The starting design is a 94-residue, three-helix minibinder against the biotin carboxyl carrier protein of acetyl-CoA carboxylase from the PVC group of bacteria. All structures and binding outcomes here are computed, not measured.

Target: MDILTIKQIVALMKDNDLAEFEVEEKGLRLSIKRSAAGEPRVAISAVPAALAPVAGAASGTAPGVAPAPVPAAAPAENAEEAKCVSVKSPIVGTFYRATSPDAEPFATVGQQVEAETVVCVIEAMKVMNEIKAETRGVVKKILVDNATAVQYGQTLMLIEPA

Starting design: SLHMIARLMRNLGILSLAMKSILKMKKAGKLPGVSKKTVKKMKDHMKFFRKMDRSMRENADVPMSPRNQRMAIRFLRNTKREMLATLEEVLAVA

Binder helix 1 and the end of helix 3 lie against the target's N-terminal helical region, around Ile6, Val10 and Met13. Helices 2 and 3 hold the target's strands and loops, setting the binder's Phe48 and Phe75 against the target's Tyr96 and Thr99. The loop between these helices hydrogen-bonds to the target's Lys126.

## Trial 1: positions 72 and 91

Mutating alanine 72 to leucine and leucine 91 to proline is predicted to be deleterious. The variant cannot be placed reliably on the target. Leu91 normally rests against the target's Lys7 and Val10, and proline probably disrupts helix 3 there, though Leu72 may also contribute.

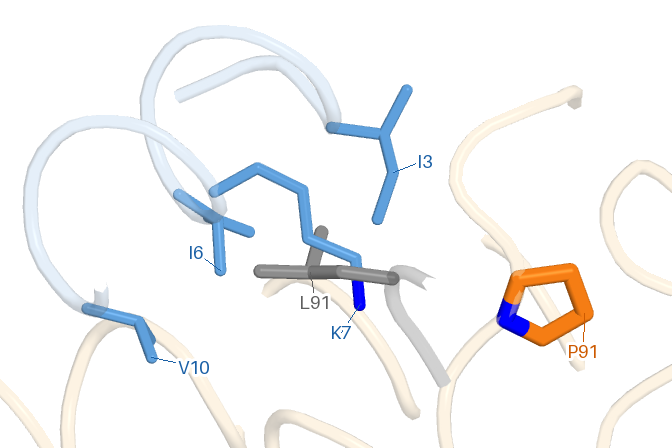
Leucine 91 to proline near target Ile3, Ile6, Lys7 and Val10, with the old side chain gray, the new one orange and target residues blue. Here and below, any dashes link polar atoms that lie close in one sampled model; the discussion ignores those that don't recur across predictions.

## Trial 2: position 17

Leucine 17 to lysine is predicted to be neutral, and the parent sequence stays. The leucine only grazes the target's Met1 and the lysine finds no lasting partner, suggesting that this helix 1 position contributes little.

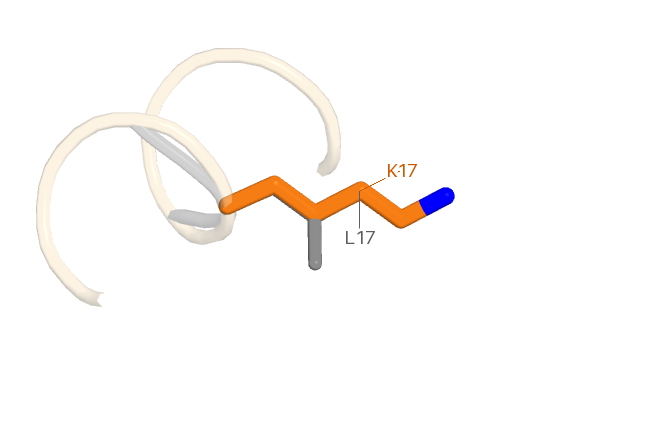
Leucine 17 to lysine, with the old binder overlaid on the new pose and no target residue near enough to draw.

## Trial 3: positions 31, 62 and 77

With leucine 31 to methionine, valine 62 to isoleucine and arginine 77 to methionine, predicted affinity is about unchanged, and none is kept. In the loops, Met31 loosens a contact with the target's Ile3, while Ile62 still touches target Met125 but loses the backbone hydrogen bond to Lys126. Met77 gives up a marginal contact with target Asp17.

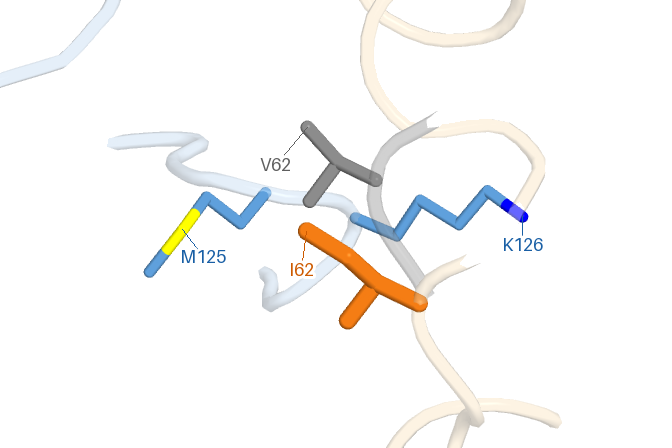
Valine 62 to isoleucine beside target Met125 and Lys126.

## Trial 4: positions 72, 80 and 85

Alanine 72 to arginine, lysine 80 to methionine and alanine 85 to serine give a much higher predicted affinity, and this variant becomes the parent sequence. All lie in helix 3. Where alanine scarcely reaches the target's Met128, Arg72 lies against it, forms a salt bridge with Glu123 and hydrogen-bonds to the Lys126 backbone. Met80 keeps the contact with target Met13, now without a charge beside that nonpolar side chain, and position 85 stays clear of the target.

The binder also resettles, bringing its Lys47 to target Ala147 and its Lys51 to target Thr94. Arg72 is the likeliest source of the gain, but it is not tested alone.

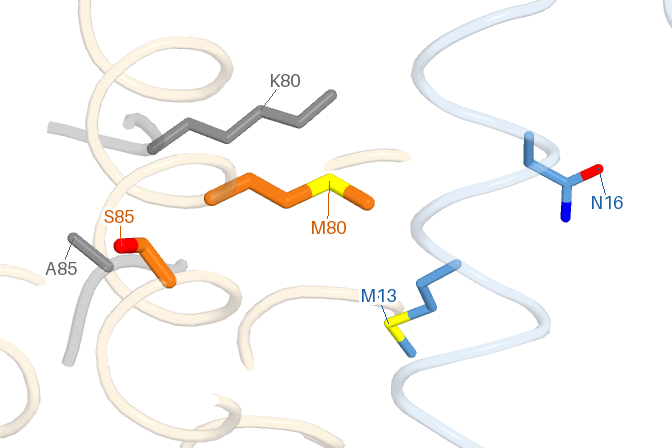
Lysine 80 to methionine and alanine 85 to serine, with target Met13 and Asn16.

## Trial 5: positions 55 and 71

Serine 55 to leucine with methionine 71 to tryptophan is predicted to be strongly deleterious. Leucine cannot make the serine's hydrogen bonds to the target's Glu123 and Lys126 backbone. Trp71 retains target Met128 and Glu130 and reaches Phe106 and Val121 too, but the binder moves. Lost polar bonds or added bulk could be responsible.

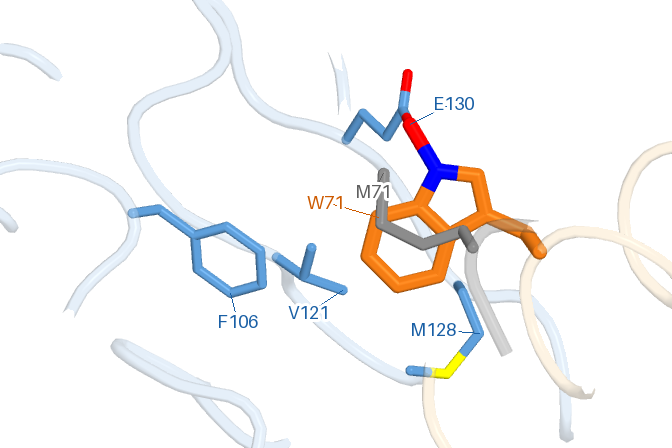
Methionine 71 to tryptophan among target Phe106, Val121, Met128 and Glu130.

## Trial 6: positions 71, 74 and 87

Predicted affinity is far lower with methionine 71 to glutamine, arginine 74 to proline and leucine 87 to phenylalanine. No dependable binding mode emerges. The original residues touch the target's Met128 and Glu130, Thr99, and Val10 respectively. A proline within helix 3 is the obvious suspect, although the mutations cannot be separated.

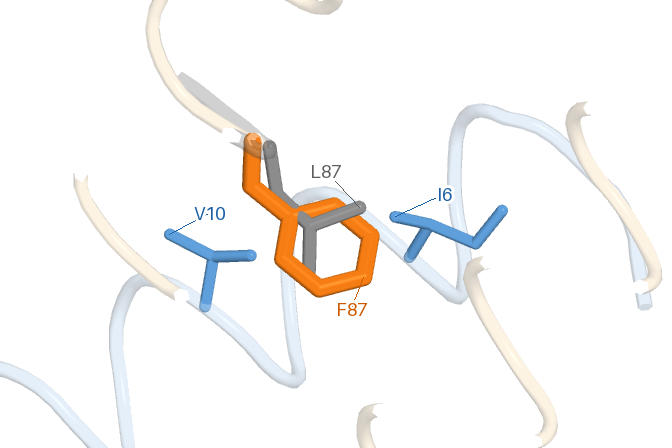
Leucine 87 to phenylalanine near target Ile6 and Val10, with the variant overlaid on the earlier pose.

## Trial 7: positions 2, 56 and 68

Combining leucine 2 to methionine, methionine 56 to leucine and asparagine 68 to alanine sharply lowers predicted affinity. Position 2 remains off the interface, and Leu56 preserves the contact with target Lys126. The likely cost is at Asn68, which touches the target's Val127 and hydrogen-bonds to the Met128 backbone; alanine does neither.

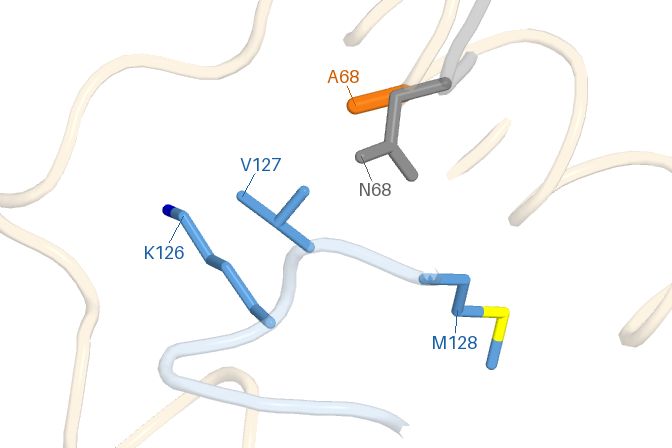
Asparagine 68 to alanine beside target Lys126, Val127 and Met128.

## Trial 8: positions 15 and 82

Leucine 15 to phenylalanine plus glutamate 82 to asparagine is predicted to be highly deleterious. Despite the like charge of target Asp102 nearby, Glu82 hydrogen-bonds to the target's Ser100 and to the backbone of Asp102 and Ala103. The shorter asparagine keeps only the Ser100 bond. Phe15 adds target Ile9 to its Met13 contact, but the binder's Met80 and Leu84 lose Met13, so either mutation may be costly.

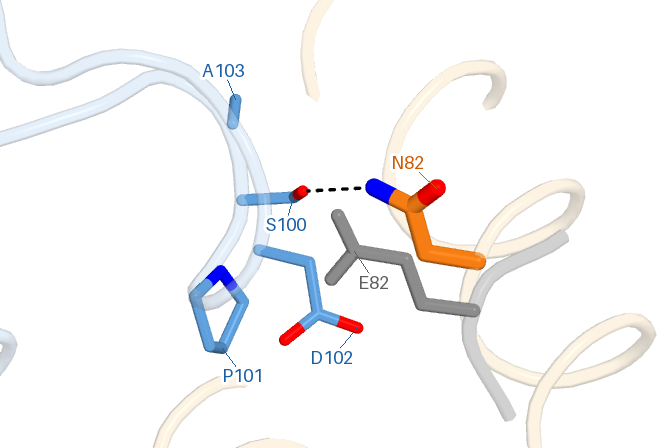
Glutamate 82 to asparagine beside target Ser100, Pro101, Asp102 and Ala103.

## Trial 9: position 78

On its own, asparagine 78 to leucine makes predicted affinity much lower. Leucine still touches the target's Thr99 but cannot hydrogen-bond to it as asparagine does, and helix 2 loses contacts with target Thr94 and Ala147. The polar bond appears to help hold the binder in register.

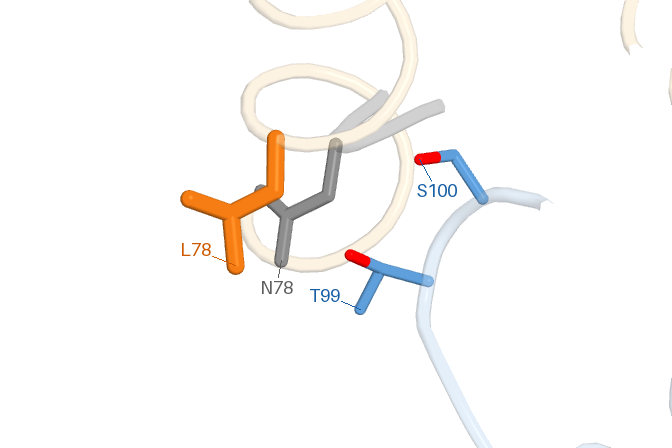
Asparagine 78 to leucine next to target Thr99 and Ser100.

## Trial 10: positions 41 and 75

The pairing of lysine 41 to arginine and phenylalanine 75 to isoleucine is predicted to be severely deleterious. Phe75 fills a largely hydrophobic patch of the target's Tyr96, Thr99, Phe106, Val121 and Met128, whereas isoleucine reaches only Thr99 and Met128. That loss probably outweighs the new salt bridge from Arg41 to target Asp102.

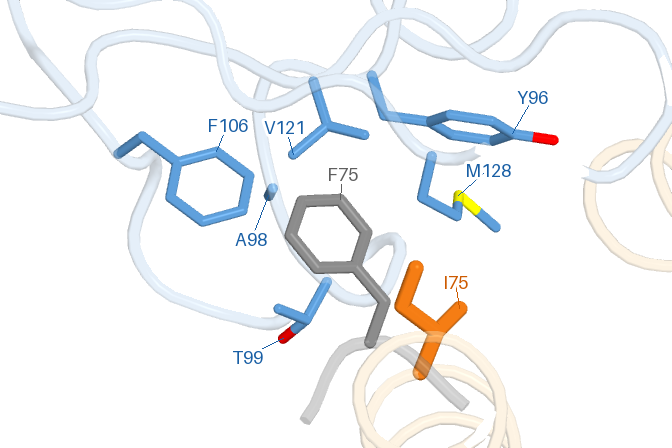
Phenylalanine 75 to isoleucine among target Tyr96, Ala98, Thr99, Phe106, Val121 and Met128.

## Trial 11: position 7

Arginine 7 to isoleucine causes a large drop in predicted affinity. Arg7, in helix 1, forms a salt bridge with the target's Glu20, which isoleucine only brushes. Helix 2 contacts are also lost, so this charge pair may help orient the whole binder.

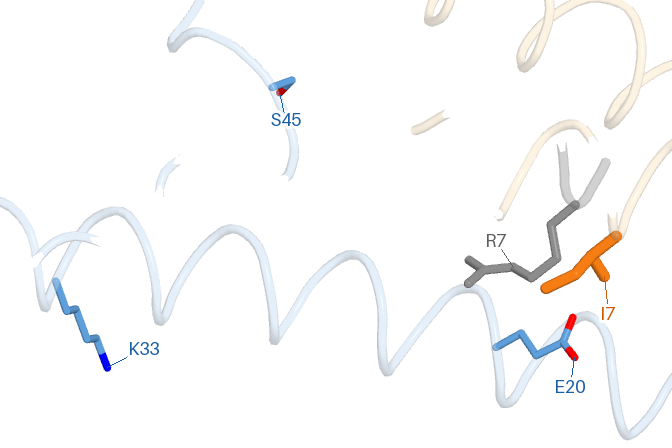
Arginine 7 to isoleucine, with target Glu20, Lys33 and Ser45.

## Trial 12: position 52

Predicted affinity is lower with methionine 52 to alanine. Met52, in helix 2, lightly touches the target's Tyr96 and Glu123, and alanine reaches neither. The binder's Ala60 and Arg72 also lose hydrogen bonds to target Lys126, suggesting that the methionine supports its neighbours.

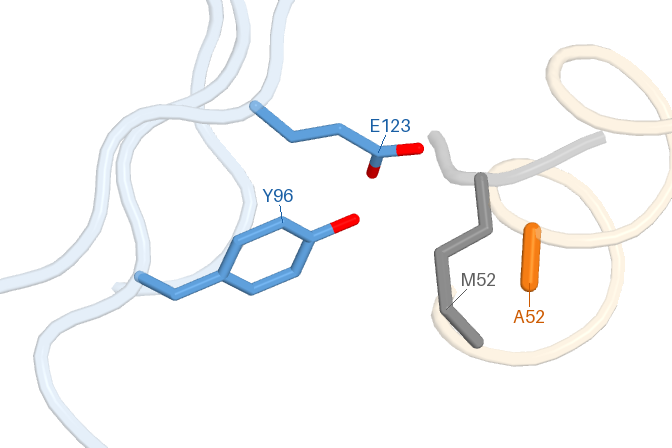
Methionine 52 to alanine near target Tyr96 and Glu123.

## Trial 13: positions 51, 62 and 67

Together, lysine 51 to histidine, valine 62 to leucine and arginine 67 to isoleucine are predicted to be deleterious. His51 keeps target Thr94 and Ala147 and adds a hydrogen bond to the Ala147 backbone, while Leu62 keeps its bond to target Lys126 and gains Met125. The clearest loss, and a plausible cause, is the salt bridge from Arg67 to target Glu130.

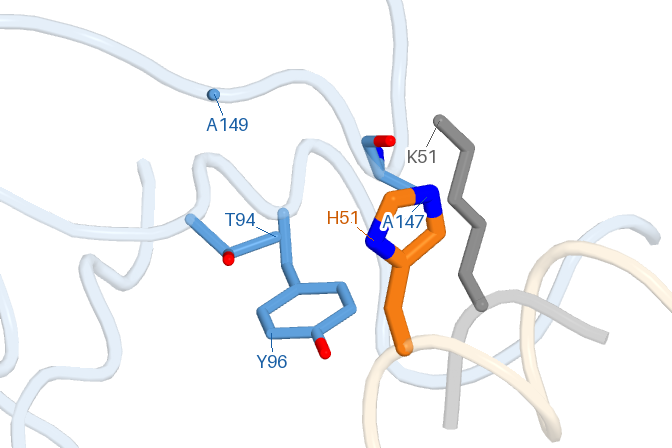
Lysine 51 to histidine near target Thr94, Tyr96, Ala147 and Ala149.

## Trial 14: positions 44 and 64

Aspartate 44 to valine and methionine 64 to valine leave predicted affinity far lower. Asp44 ordinarily meets the target's Pro101, and Met64 its Lys126. Short, branched valines may serve poorly at either site, but the variant's placement is too uncertain for contacts to explain the result.

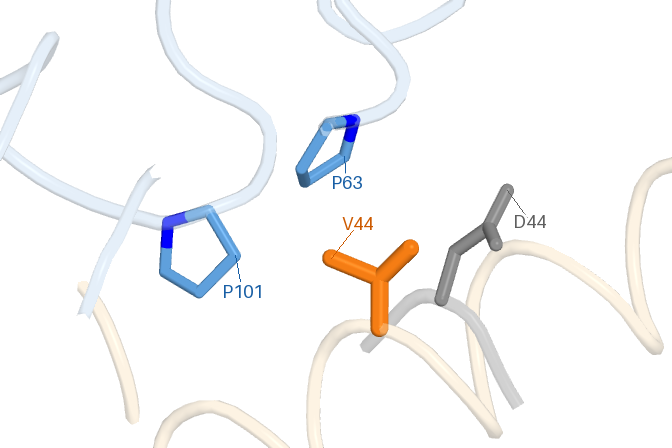
Aspartate 44 to valine, with target Pro63 and Pro101.

## Trial 15: position 51

Lysine 51 to arginine is predicted to be beneficial and joins the parent sequence. Arginine preserves the contacts with the target's Thr94 and Ala147 and adds a hydrogen bond to Thr94, which probably accounts for the gain.

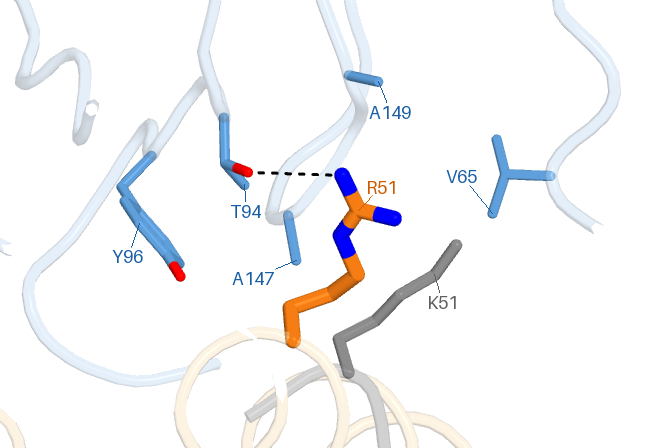
Arginine replacing lysine 51 near target Val65, Thr94, Tyr96, Ala147 and Ala149.

## Trial 16: positions 10, 45 and 54

With arginine 10 to phenylalanine, histidine 45 to leucine and arginine 54 to serine, predicted affinity is lower. Neither arginine has a stable partner on the target. Leu45 keeps the contact with target Pro101, and Phe10 just skims target Val47. The binder moves, but these contacts offer no clear explanation.

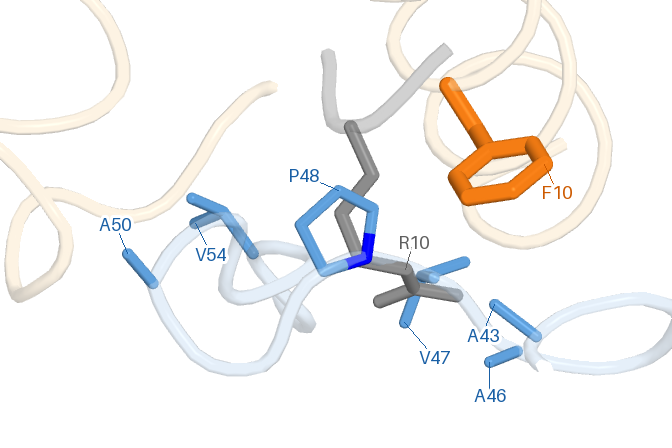
Arginine 10 to phenylalanine, with target Ala43, Ala46, Val47, Pro48, Ala50 and Val54.

## Trial 17: positions 51 and 55

Arginine 51 to alanine with serine 55 to histidine raises predicted affinity, and both are carried forward. His55 trades the serine's hydrogen bond to target Glu123 for one to Thr94, while still lying against Glu123. Ala51 now touches target Tyr96, and the binder's Lys47 gains a hydrogen bond to target Thr148. Histidine seems to take over the arginine's role at Thr94, though neither mutation is tested separately.

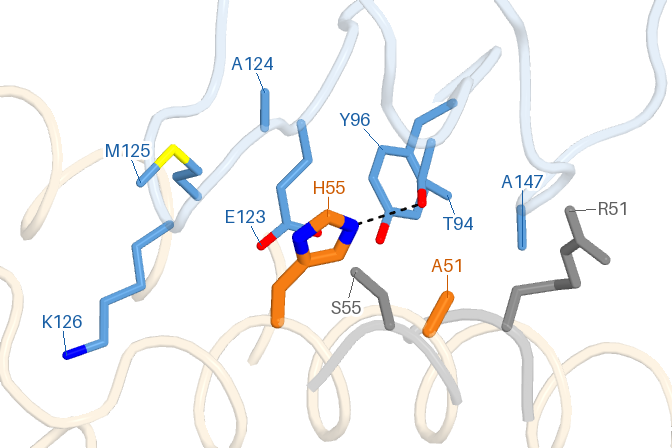
Arginine 51 to alanine and serine 55 to histidine, with target Thr94, Tyr96, Glu123, Lys126 and Ala147.

## What the predictions favor

The best design comes from trial 17, with a confidently modelled interface and much higher predicted affinity than the start. It carries Ala51, His55, Arg72, Met80 and Ser85.

Final design: SLHMIARLMRNLGILSLAMKSILKMKKAGKLPGVSKKTVKKMKDHMKFFRAMDRHMRENADVPMSPRNQRMRIRFLRNTMREMLSTLEEVLAVA

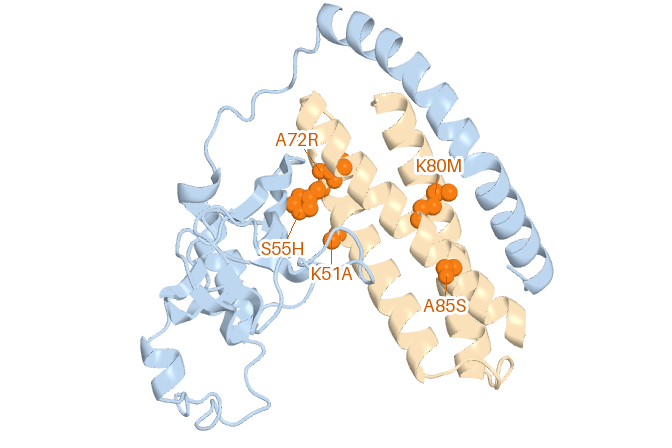
The final complex, with the target pale blue, the binder pale orange and side chains that differ from the start as orange spheres.

The predictions favor an aromatic core, with the binder's Phe48 and Phe75 around the target's Tyr96 and Thr99, and the bulk of binder Met52 beside it. Nonpolar residues of helices 1 and 3 cover the target's Ile6, Val10 and Met13.

Around these patches, they favor arginines at binder positions 7, 67 and 72, facing target Glu20, Glu130 and Glu123. Hydrogen bonds come from binder Asn78 to target Thr99, Asn68 to the target's Met128 backbone, and Glu82 to its Ser100–Ala103 loop. Target Thr94 appears to reward a partner at either binder position 51 or 55. Support is most direct for Arg7, Met52, Asn78 and the Thr94 bond, each probed by a single mutation.

The changes to avoid are prolines in helix 3, smaller side chains in the core, and nonpolar replacements that leave these polar target groups unpaired, even when they add contact elsewhere.